The target was an exosome protein from an unclassified Methanosphaera: MIHNISYRTFVYSTEEEENVVKSLNYIFSEPSPVKTITEDHFGNKIFILSEKISKKRFTKDIVKFLNDNLSTEDKKIISDELSRRMDDKGNLFLRFDKQEAYDENLKLTYDGDAIHMRIKIASYPVSKKNATIVAKKIFNFLE

The starting design was a 63-residue minibinder: MFTEEDLEKNKKRIKKEKYKKIKELQKKLGKEEFWQKVNEIAKKTGNNSLAYALDVLLKIKGV

Computed backbone of the complex, before any changes:
């Protein structure tokens, strides 16, 4: 019911990369990010850690982690905002607080200092409506 | 609004050499001006990341 899960997060020059990887290890069981580099308007180097996860064992582990560790409050937020967070291709977008993840807390955020997660939901035919129906079967917080 | 408490919570996640430069800059500016500038940067960039705001401040001040 899920094709893949991808994530992206930044490492700023003030941060130790190992600490950002620790945040990834909390959410993803065996993260193996690709590291790329960009530069901001001030000339600061920013690393981007990203990965696309397609193995069913790993995507199942991530789904279970979300179902087990999201707070009741955050589950309600995602449920109430599901239409805004789902696109026409069946991608569900979530953002988790990067600093809270370092402390082993799963916390939804609207801020840019986040681990960005995209969950590609399998629906047939592909649509936002059908992906929403499938998401409600996968995630206990959408019931 | 970021505060001194936020910096102390994040100390372990900040590179030691950067943390030293941050504290030296804070001493030079005074805590009130330092936090005013950090929070102005966070607001202007639209990126509510203490780590990023500190990185930008160090760059602007030539540290």
């Amino acid at each position: 019911m899920i094709h893949n899960i991808s994530y992206r997060t930044f490492v700023y020059s003030t941060e130790e990369e190992e600490n950002v990887v620790k945040s990834l290890n909390y959410i993803f069981s065996e993260p193996s990010p690709v590291k790329t580099i960009t530069e901001d308007h001030f000339g600061n180097k920013i690393f981007i850690l990203s990965e696309k996860i397609s193995k069913k064992r790993f995507t199942k582990d991530i789904v279970k982690f979300l179902n087990d560790n999201l707070s009741t409050e955050d589950k309600k937020i995602i449920s109430d905002e599901l239409s805004r967070r789902m696109d026409d291709k069946g991608n569900l977008f979530l953002r988790f607080d990067k600093q809270e993840a370092y402390d082993e807390n799963l916390k939804l955020t609207y801020d840019g200092d986040a681990i960005h997660m995209r969950i590609k939901i399998a629906s047939y035919p592909v649509s936002k409506k059908n992906a929403t129906i499938v998401a409600k079967k996968i995630f206990n917080f959408l019931e | 609004m970021f505060t001194e408490e936020d910096l102390e919570k994040n100390k372990k996640r900040i590179k030691k050499e950067k943390y030293k430069k941050i504290k030296e800059l804070q001493k030079k500016l005074g805590k009130e001006e330092f936090w005013q500038k950090v929070n102005e940067i966070a607001k202007k960039t639209g990126n509510n990341s203490l780590a990023y705001a500190l990185d930008v401040l160090l760059k602007i001040k030539g540290v």

The site centred on the target's Tyr12–Glu16 loop, met by binder Lys15 and Ala51. On one side, binder Arg13 in helix 1 reached target Asn19, Gln99, Tyr102 and Asp103. On the other, binder helix 4 lay against target Asp40, Phe42 and Asn44, while the preceding loop met target Asp111 and Asp113. All structures and effects described here were computed from models of the interface, not measured.

## Variant 1: Leu54Val

Leu54Val shortened a helix 4 residue that only grazed target Thr14. Bearing this change, the binder was predicted to bind much less strongly than the starting design. Valine stayed equally peripheral, but binder Asp55 lost contact with target Ser13 and Asn44, suggesting that leucine helped position the helix.

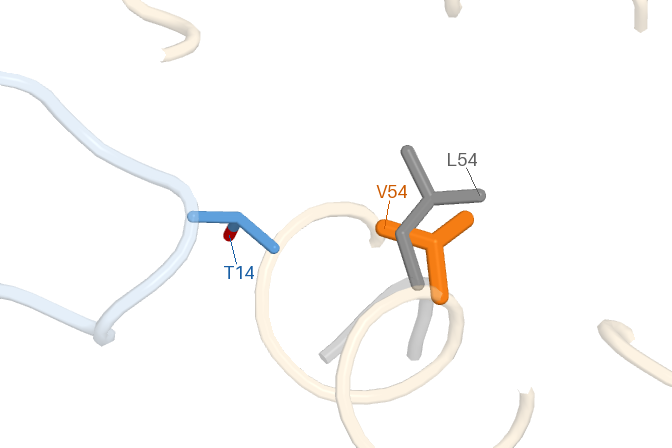
Leu54Val beside target Thr14, with the old side chain gray, the new one orange and the target blue. Each close-up shows one of several predicted models, with close polar atoms joined by dashes; the text counts only contacts that most of the models share.

## Variant 2: Lys9Arg

Lys9Arg replaced a helix 1 lysine with no steady target contact. The change seemed to leave predicted affinity higher, and the variant became the parent sequence. Arginine lay against target Gln99 and formed salt bridges with Glu100 and Asp103, its broad guanidinium group probably spanning this acidic patch better than lysine's amine.

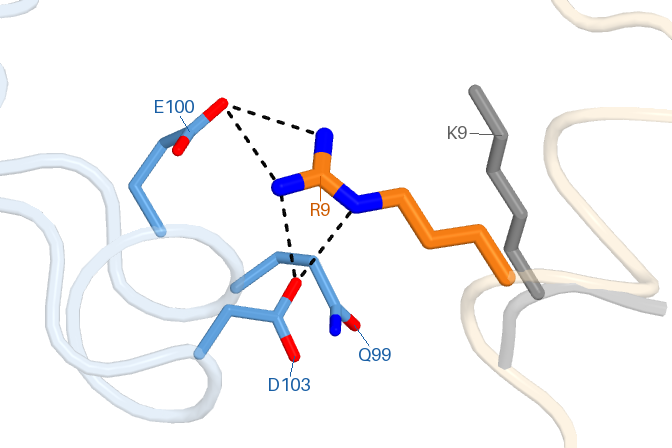
Lys9Arg with target Gln99, Glu100 and Asp103.

## Variant 3: Asn47Val/Asp55His

Binder Asn47 had hydrogen-bonded to target Tyr12, and Asp55 had rested against target Ser13, Thr14 and Asn44. With Asn47Val/Asp55His included, the binder was expected to fall far short of the parent sequence. Histidine added hydrogen bonds to Ser13 and Asn44, but valine could not bond to Tyr12, and binder Lys59 left target Phe42 and Gly43. Either change could have been responsible.

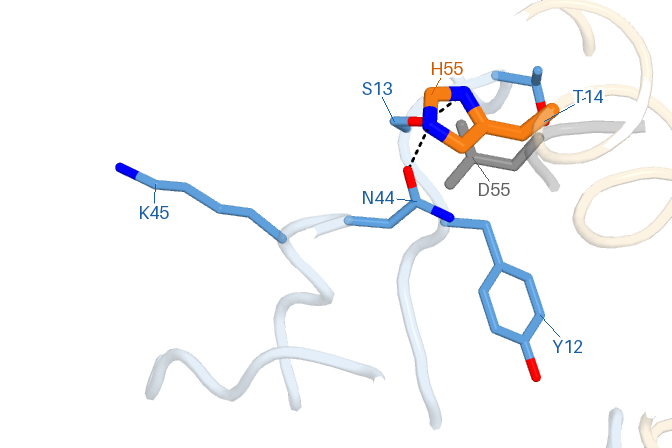
Asp55His with target Tyr12, Ser13, Thr14, Asn44 and Lys45.

## Variant 4: Lys15Arg/Leu54Phe

Binder Lys15 had hydrogen-bonded to the backbone of target Ser13 and Thr14 and lain along Glu15 and Glu16, while binder Leu54 skirted Thr14. Bearing Lys15Arg/Leu54Phe, the binder was predicted to bind less strongly. Arginine kept lysine's contacts and phenylalanine remained marginal, so the contacts did not explain the decline.

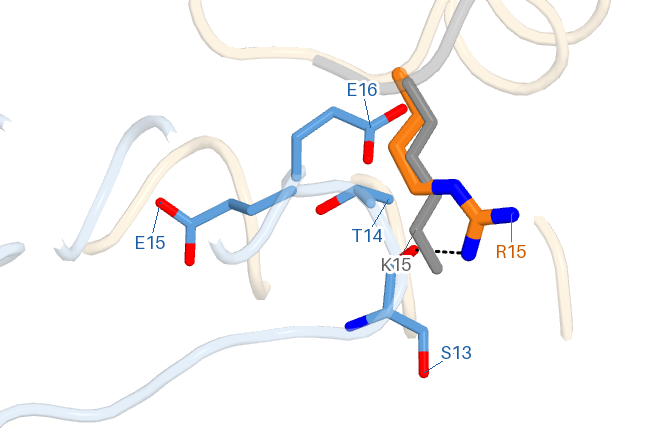
Lys15Arg with target Ser13 through Glu16.

## Variant 5: Ile14Leu/Ser49Arg

Binder Ile14 had scarcely reached target Thr14, whereas Ser49 sat against target Tyr12 and Asp113. Ile14Leu/Ser49Arg appeared to leave computed affinity far lower. Leucine met target Thr14 and Glu15, and arginine hydrogen-bonded to Tyr12, but binder Asn47 lost its own bond to that tyrosine. The bulky arginine may have displaced it.

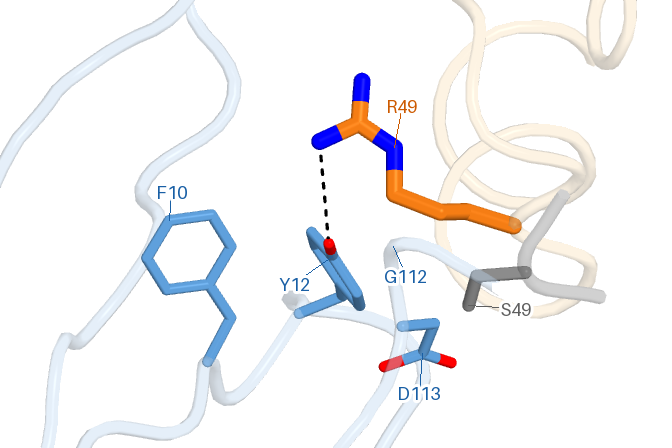
Ser49Arg with target Phe10, Tyr12, Gly112 and Asp113.

## Variant 6: Ala51Phe

Ala51Phe enlarged a helix 4 residue nestled against target Tyr12 and Glu15, with a backbone hydrogen bond to Thr14. As long as it was included, the binder was expected to underperform the parent sequence. The ring added contacts with target Thr14 and Asp113, but binder Arg9 lost its salt bridge to target Asp103. Extra bulk plausibly shifted the seating of helix 1.

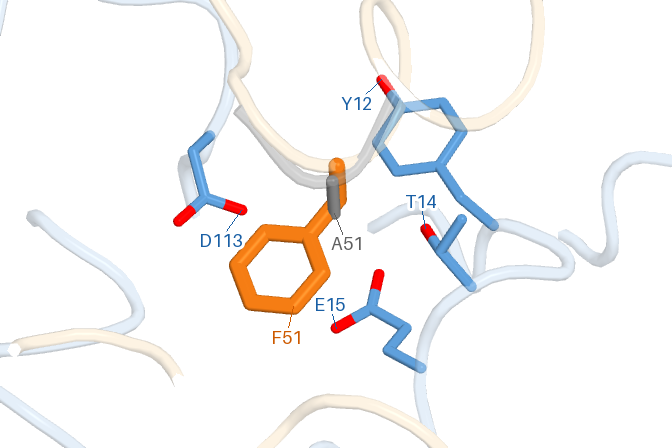
Ala51Phe with target Tyr12, Thr14, Glu15 and Asp113.

## Variant 7: Lys12Gly

In helix 1, binder Lys12 had touched target Tyr102 and made a backbone hydrogen bond to Asn19. Bearing Lys12Gly, the binder was modelled as binding less strongly. Both interactions disappeared, probably because glycine offers no side chain for packing and tends to loosen helices.

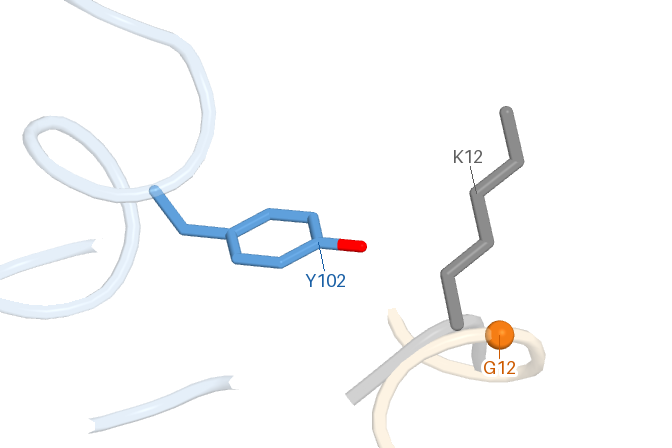
Lys12Gly with target Tyr102.

## Variant 8: Lys15Leu/Thr45Ile

Lys15Leu/Thr45Ile replaced the lysine bonded to target Ser13 and a helix 3 threonine at the edge of target Phe42. The pair seemed to leave predicted affinity much lower. Leucine lay along target Thr14 to Glu16 but lost the Ser13 bond, and isoleucine gained nothing. Removing a positive charge beside two glutamates may have contributed, although the changes were not separated.

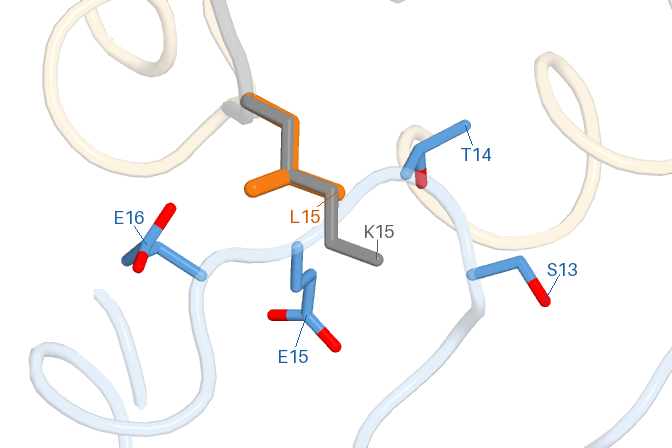
Lys15Leu with target Ser13 through Glu16.

## Variant 9: Arg9Asp/Lys18Phe

Binder Arg9 had paired with target Glu100 and Asp103, and Lys18 in binder helix 2 had touched target Thr14. With Arg9Asp/Lys18Phe included, the binder was predicted to trail the parent sequence by a wide margin. Phenylalanine added contact with target Ser13, but both salt bridges vanished. The acidic patch probably disfavored another carboxylate.

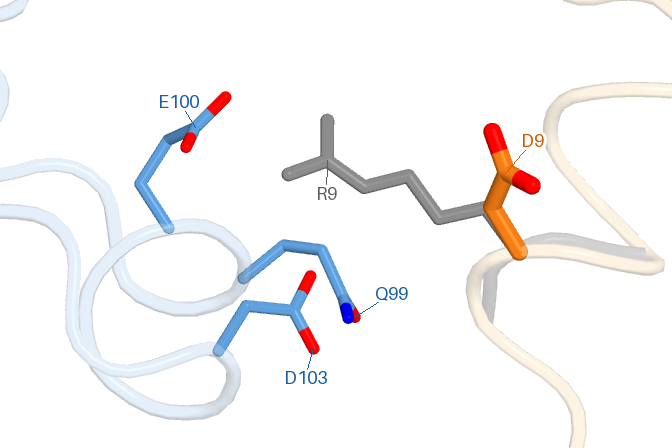
Arg9Asp with target Gln99, Glu100 and Asp103.

## Variant 10: Ala51Ser

Ala51Ser added a hydroxyl to the alanine facing target Tyr12, Thr14 and Glu15. Bearing it, the binder was predicted to bind about as strongly as before, and the change was not kept. Serine reproduced alanine's contacts, suggesting that small size mattered more here than polarity.

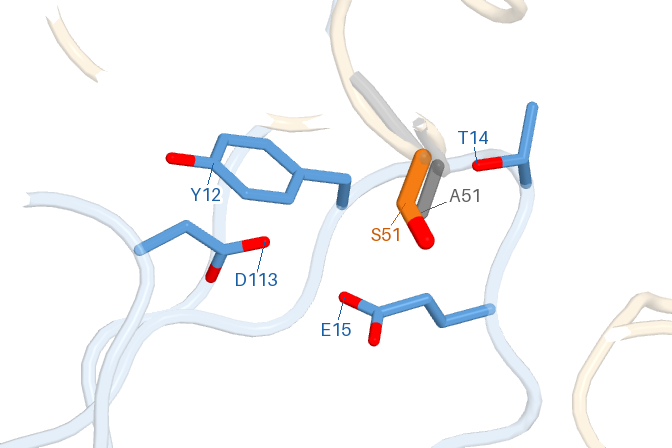
Ala51Ser with target Tyr12, Thr14, Glu15 and Asp113.

## Variant 11: Lys15Val

Lys15Val changed only the loop lysine that ran along target Ser13 to Glu16. It appeared to leave modelled affinity lower. Valine kept the backbone bond to target Thr14 but not the bond to Ser13, pointing to a role for lysine's charged, hydrogen-bonding tip.

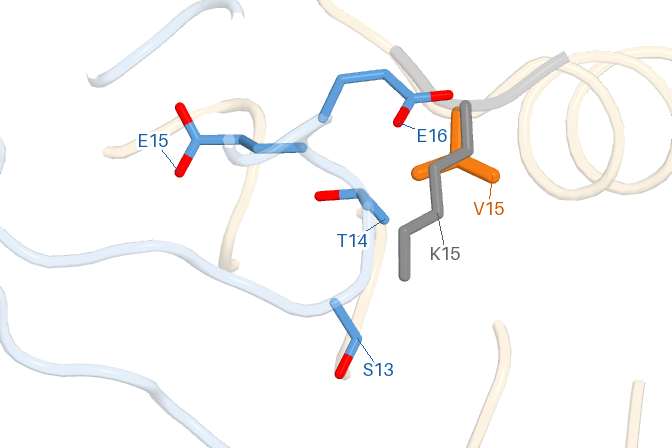
Lys15Val with target Ser13 through Glu16.

## Variant 12: Tyr52Arg

In helix 4, binder Tyr52 had contacted target Tyr12 and Ile46 and hydrogen-bonded to Asp40. With Tyr52Arg included, the binder was expected to track the parent sequence closely, and tyrosine was retained. Arginine touched only Tyr12, but new backbone bonds from binder Asn47 to target Gly112 and Asp113 may have compensated.

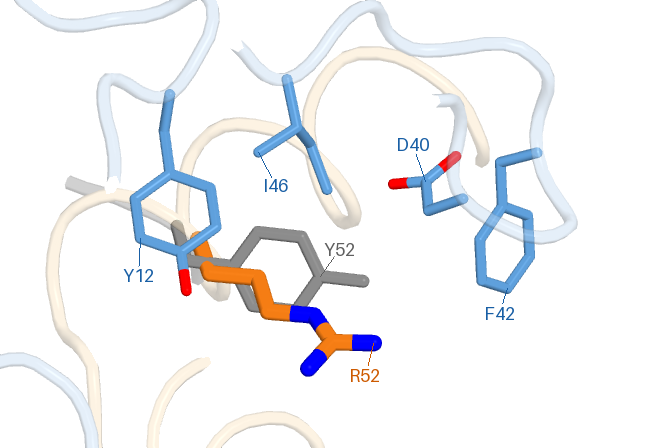
Tyr52Arg with target Tyr12, Asp40, Phe42 and Ile46.

## Variant 13: Ser49Asn/Leu54His

Binder Ser49 had adjoined target Tyr12 and Asp113, while Leu54 hardly met target Thr14. Bearing Ser49Asn/Leu54His, the binder was predicted to bind far less strongly. Asparagine took over the Tyr12 hydrogen bond from binder Asn47, histidine stayed peripheral, and binder Ala51 lost its bond to Thr14. Either crowding at 49 or polarity at 54 could have unsettled helix 4.

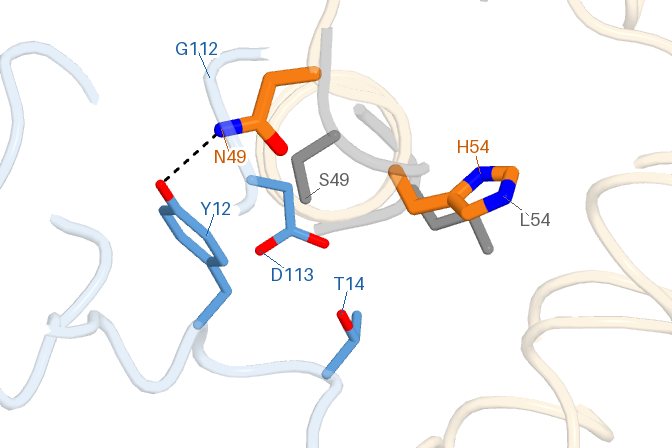
Ser49Asn/Leu54His with target Tyr12, Thr14, Gly112 and Asp113.

## Variant 14: Ile14Leu

Ile14Leu, now made alone, altered the loop residue that brushed target Thr14. It seemed to leave predicted affinity higher and joined Lys9Arg in the parent sequence. Leucine settled against target Thr14 and Glu15, probably because branching farther from the backbone fitted this surface better. This implicated Ser49Arg in the decline of variant 5.

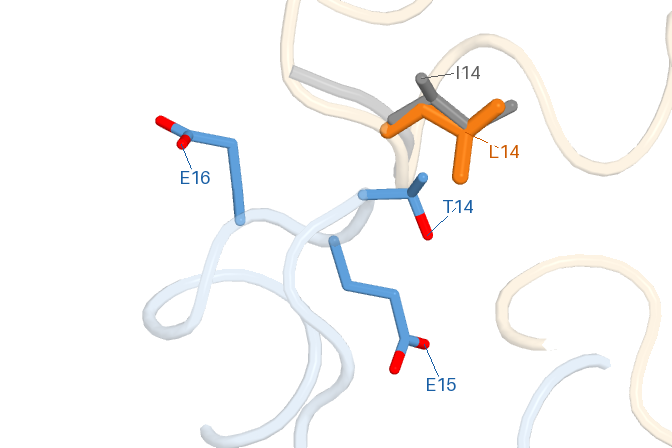
Ile14Leu with target Thr14, Glu15 and Glu16.

## Variant 15: Lys15Arg/Ser49Asn

Binder Lys15 and Ser49 had hydrogen-bonded to target Ser13 and Asp113, respectively. As long as Lys15Arg/Ser49Asn was included, the binder was expected to underperform the parent sequence. Both bonds were lost, and Asn49 again supplanted binder Asn47 at target Tyr12. This fitted crowding at position 49, although Arg15 may also have contributed.

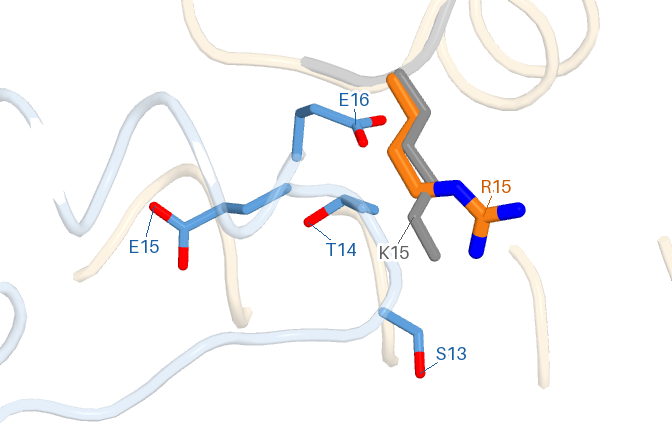
Lys15Arg with target Ser13 through Glu16.

## Variant 16: Asn10Val/Tyr52His

Binder Asn10 in helix 1 had only grazed target Gln99, while Tyr52 engaged target Tyr12 and Asp40. Bearing Asn10Val/Tyr52His, the binder was predicted to bind more strongly, and both changes were kept. Histidine preserved the Tyr12 contact and Asp40 hydrogen bond, valine remained marginal, and binder Lys12 gained a backbone bond to target Tyr102. Helix 1 may have sat better, but neither change could be credited alone.

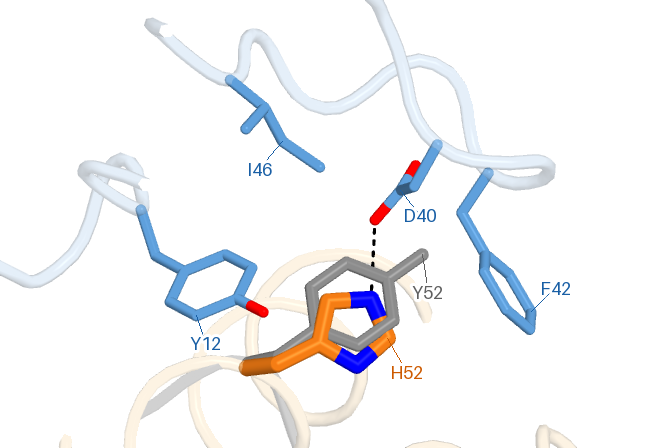
Tyr52His with target Tyr12, Asp40, Phe42 and Ile46.

## Final design and target preferences

The best design carried Lys9Arg/Asn10Val/Ile14Leu/Tyr52His and was predicted to bind far more strongly than the start, through a confidently modelled interface: MFTEEDLERVKKRLKKEKYKKIKELQKKLGKEEFWQKVNEIAKKTGNNSLAHALDVLLKIKGV

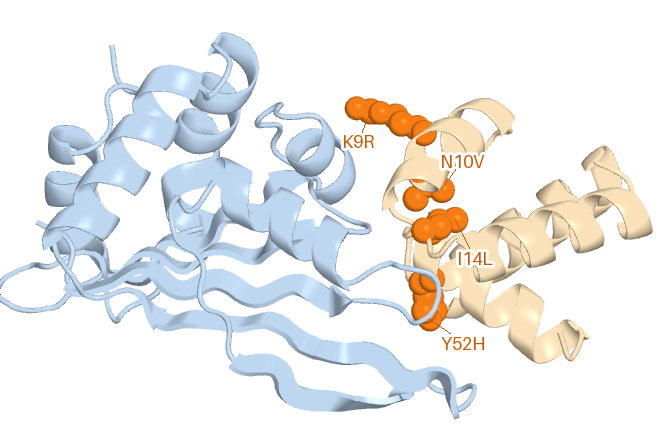
The final complex, with the target pale blue, the binder pale orange and the changed side chains as orange spheres.

The predictions favored a binder that held the target's Tyr12–Glu16 loop with leucine at 14, a hydrogen-bonding lysine at 15 and a small residue, alanine or serine, at 51. They also favored arginine at 9, opposite target Glu100 and Asp103, and a compact Ser49 beside Asn47 at target Tyr12. Binder position 52 accepted tyrosine, arginine or, alongside Val10, histidine. Binder Arg13 reached target Glu15, Gln99 and Tyr102, and binder Val56, Lys59 and Ile60 covered target Phe42, but these positions were never varied.

The predictions disfavored glycine at binder position 12, an aliphatic residue at 15, a bulky ring at 51 and valine in place of Leu54, despite that leucine's minimal target contact. On the less certain evidence of paired changes, they also argued against an acid at 9, larger residues at 49, other replacements at 54 and Asn47Val/Asp55His.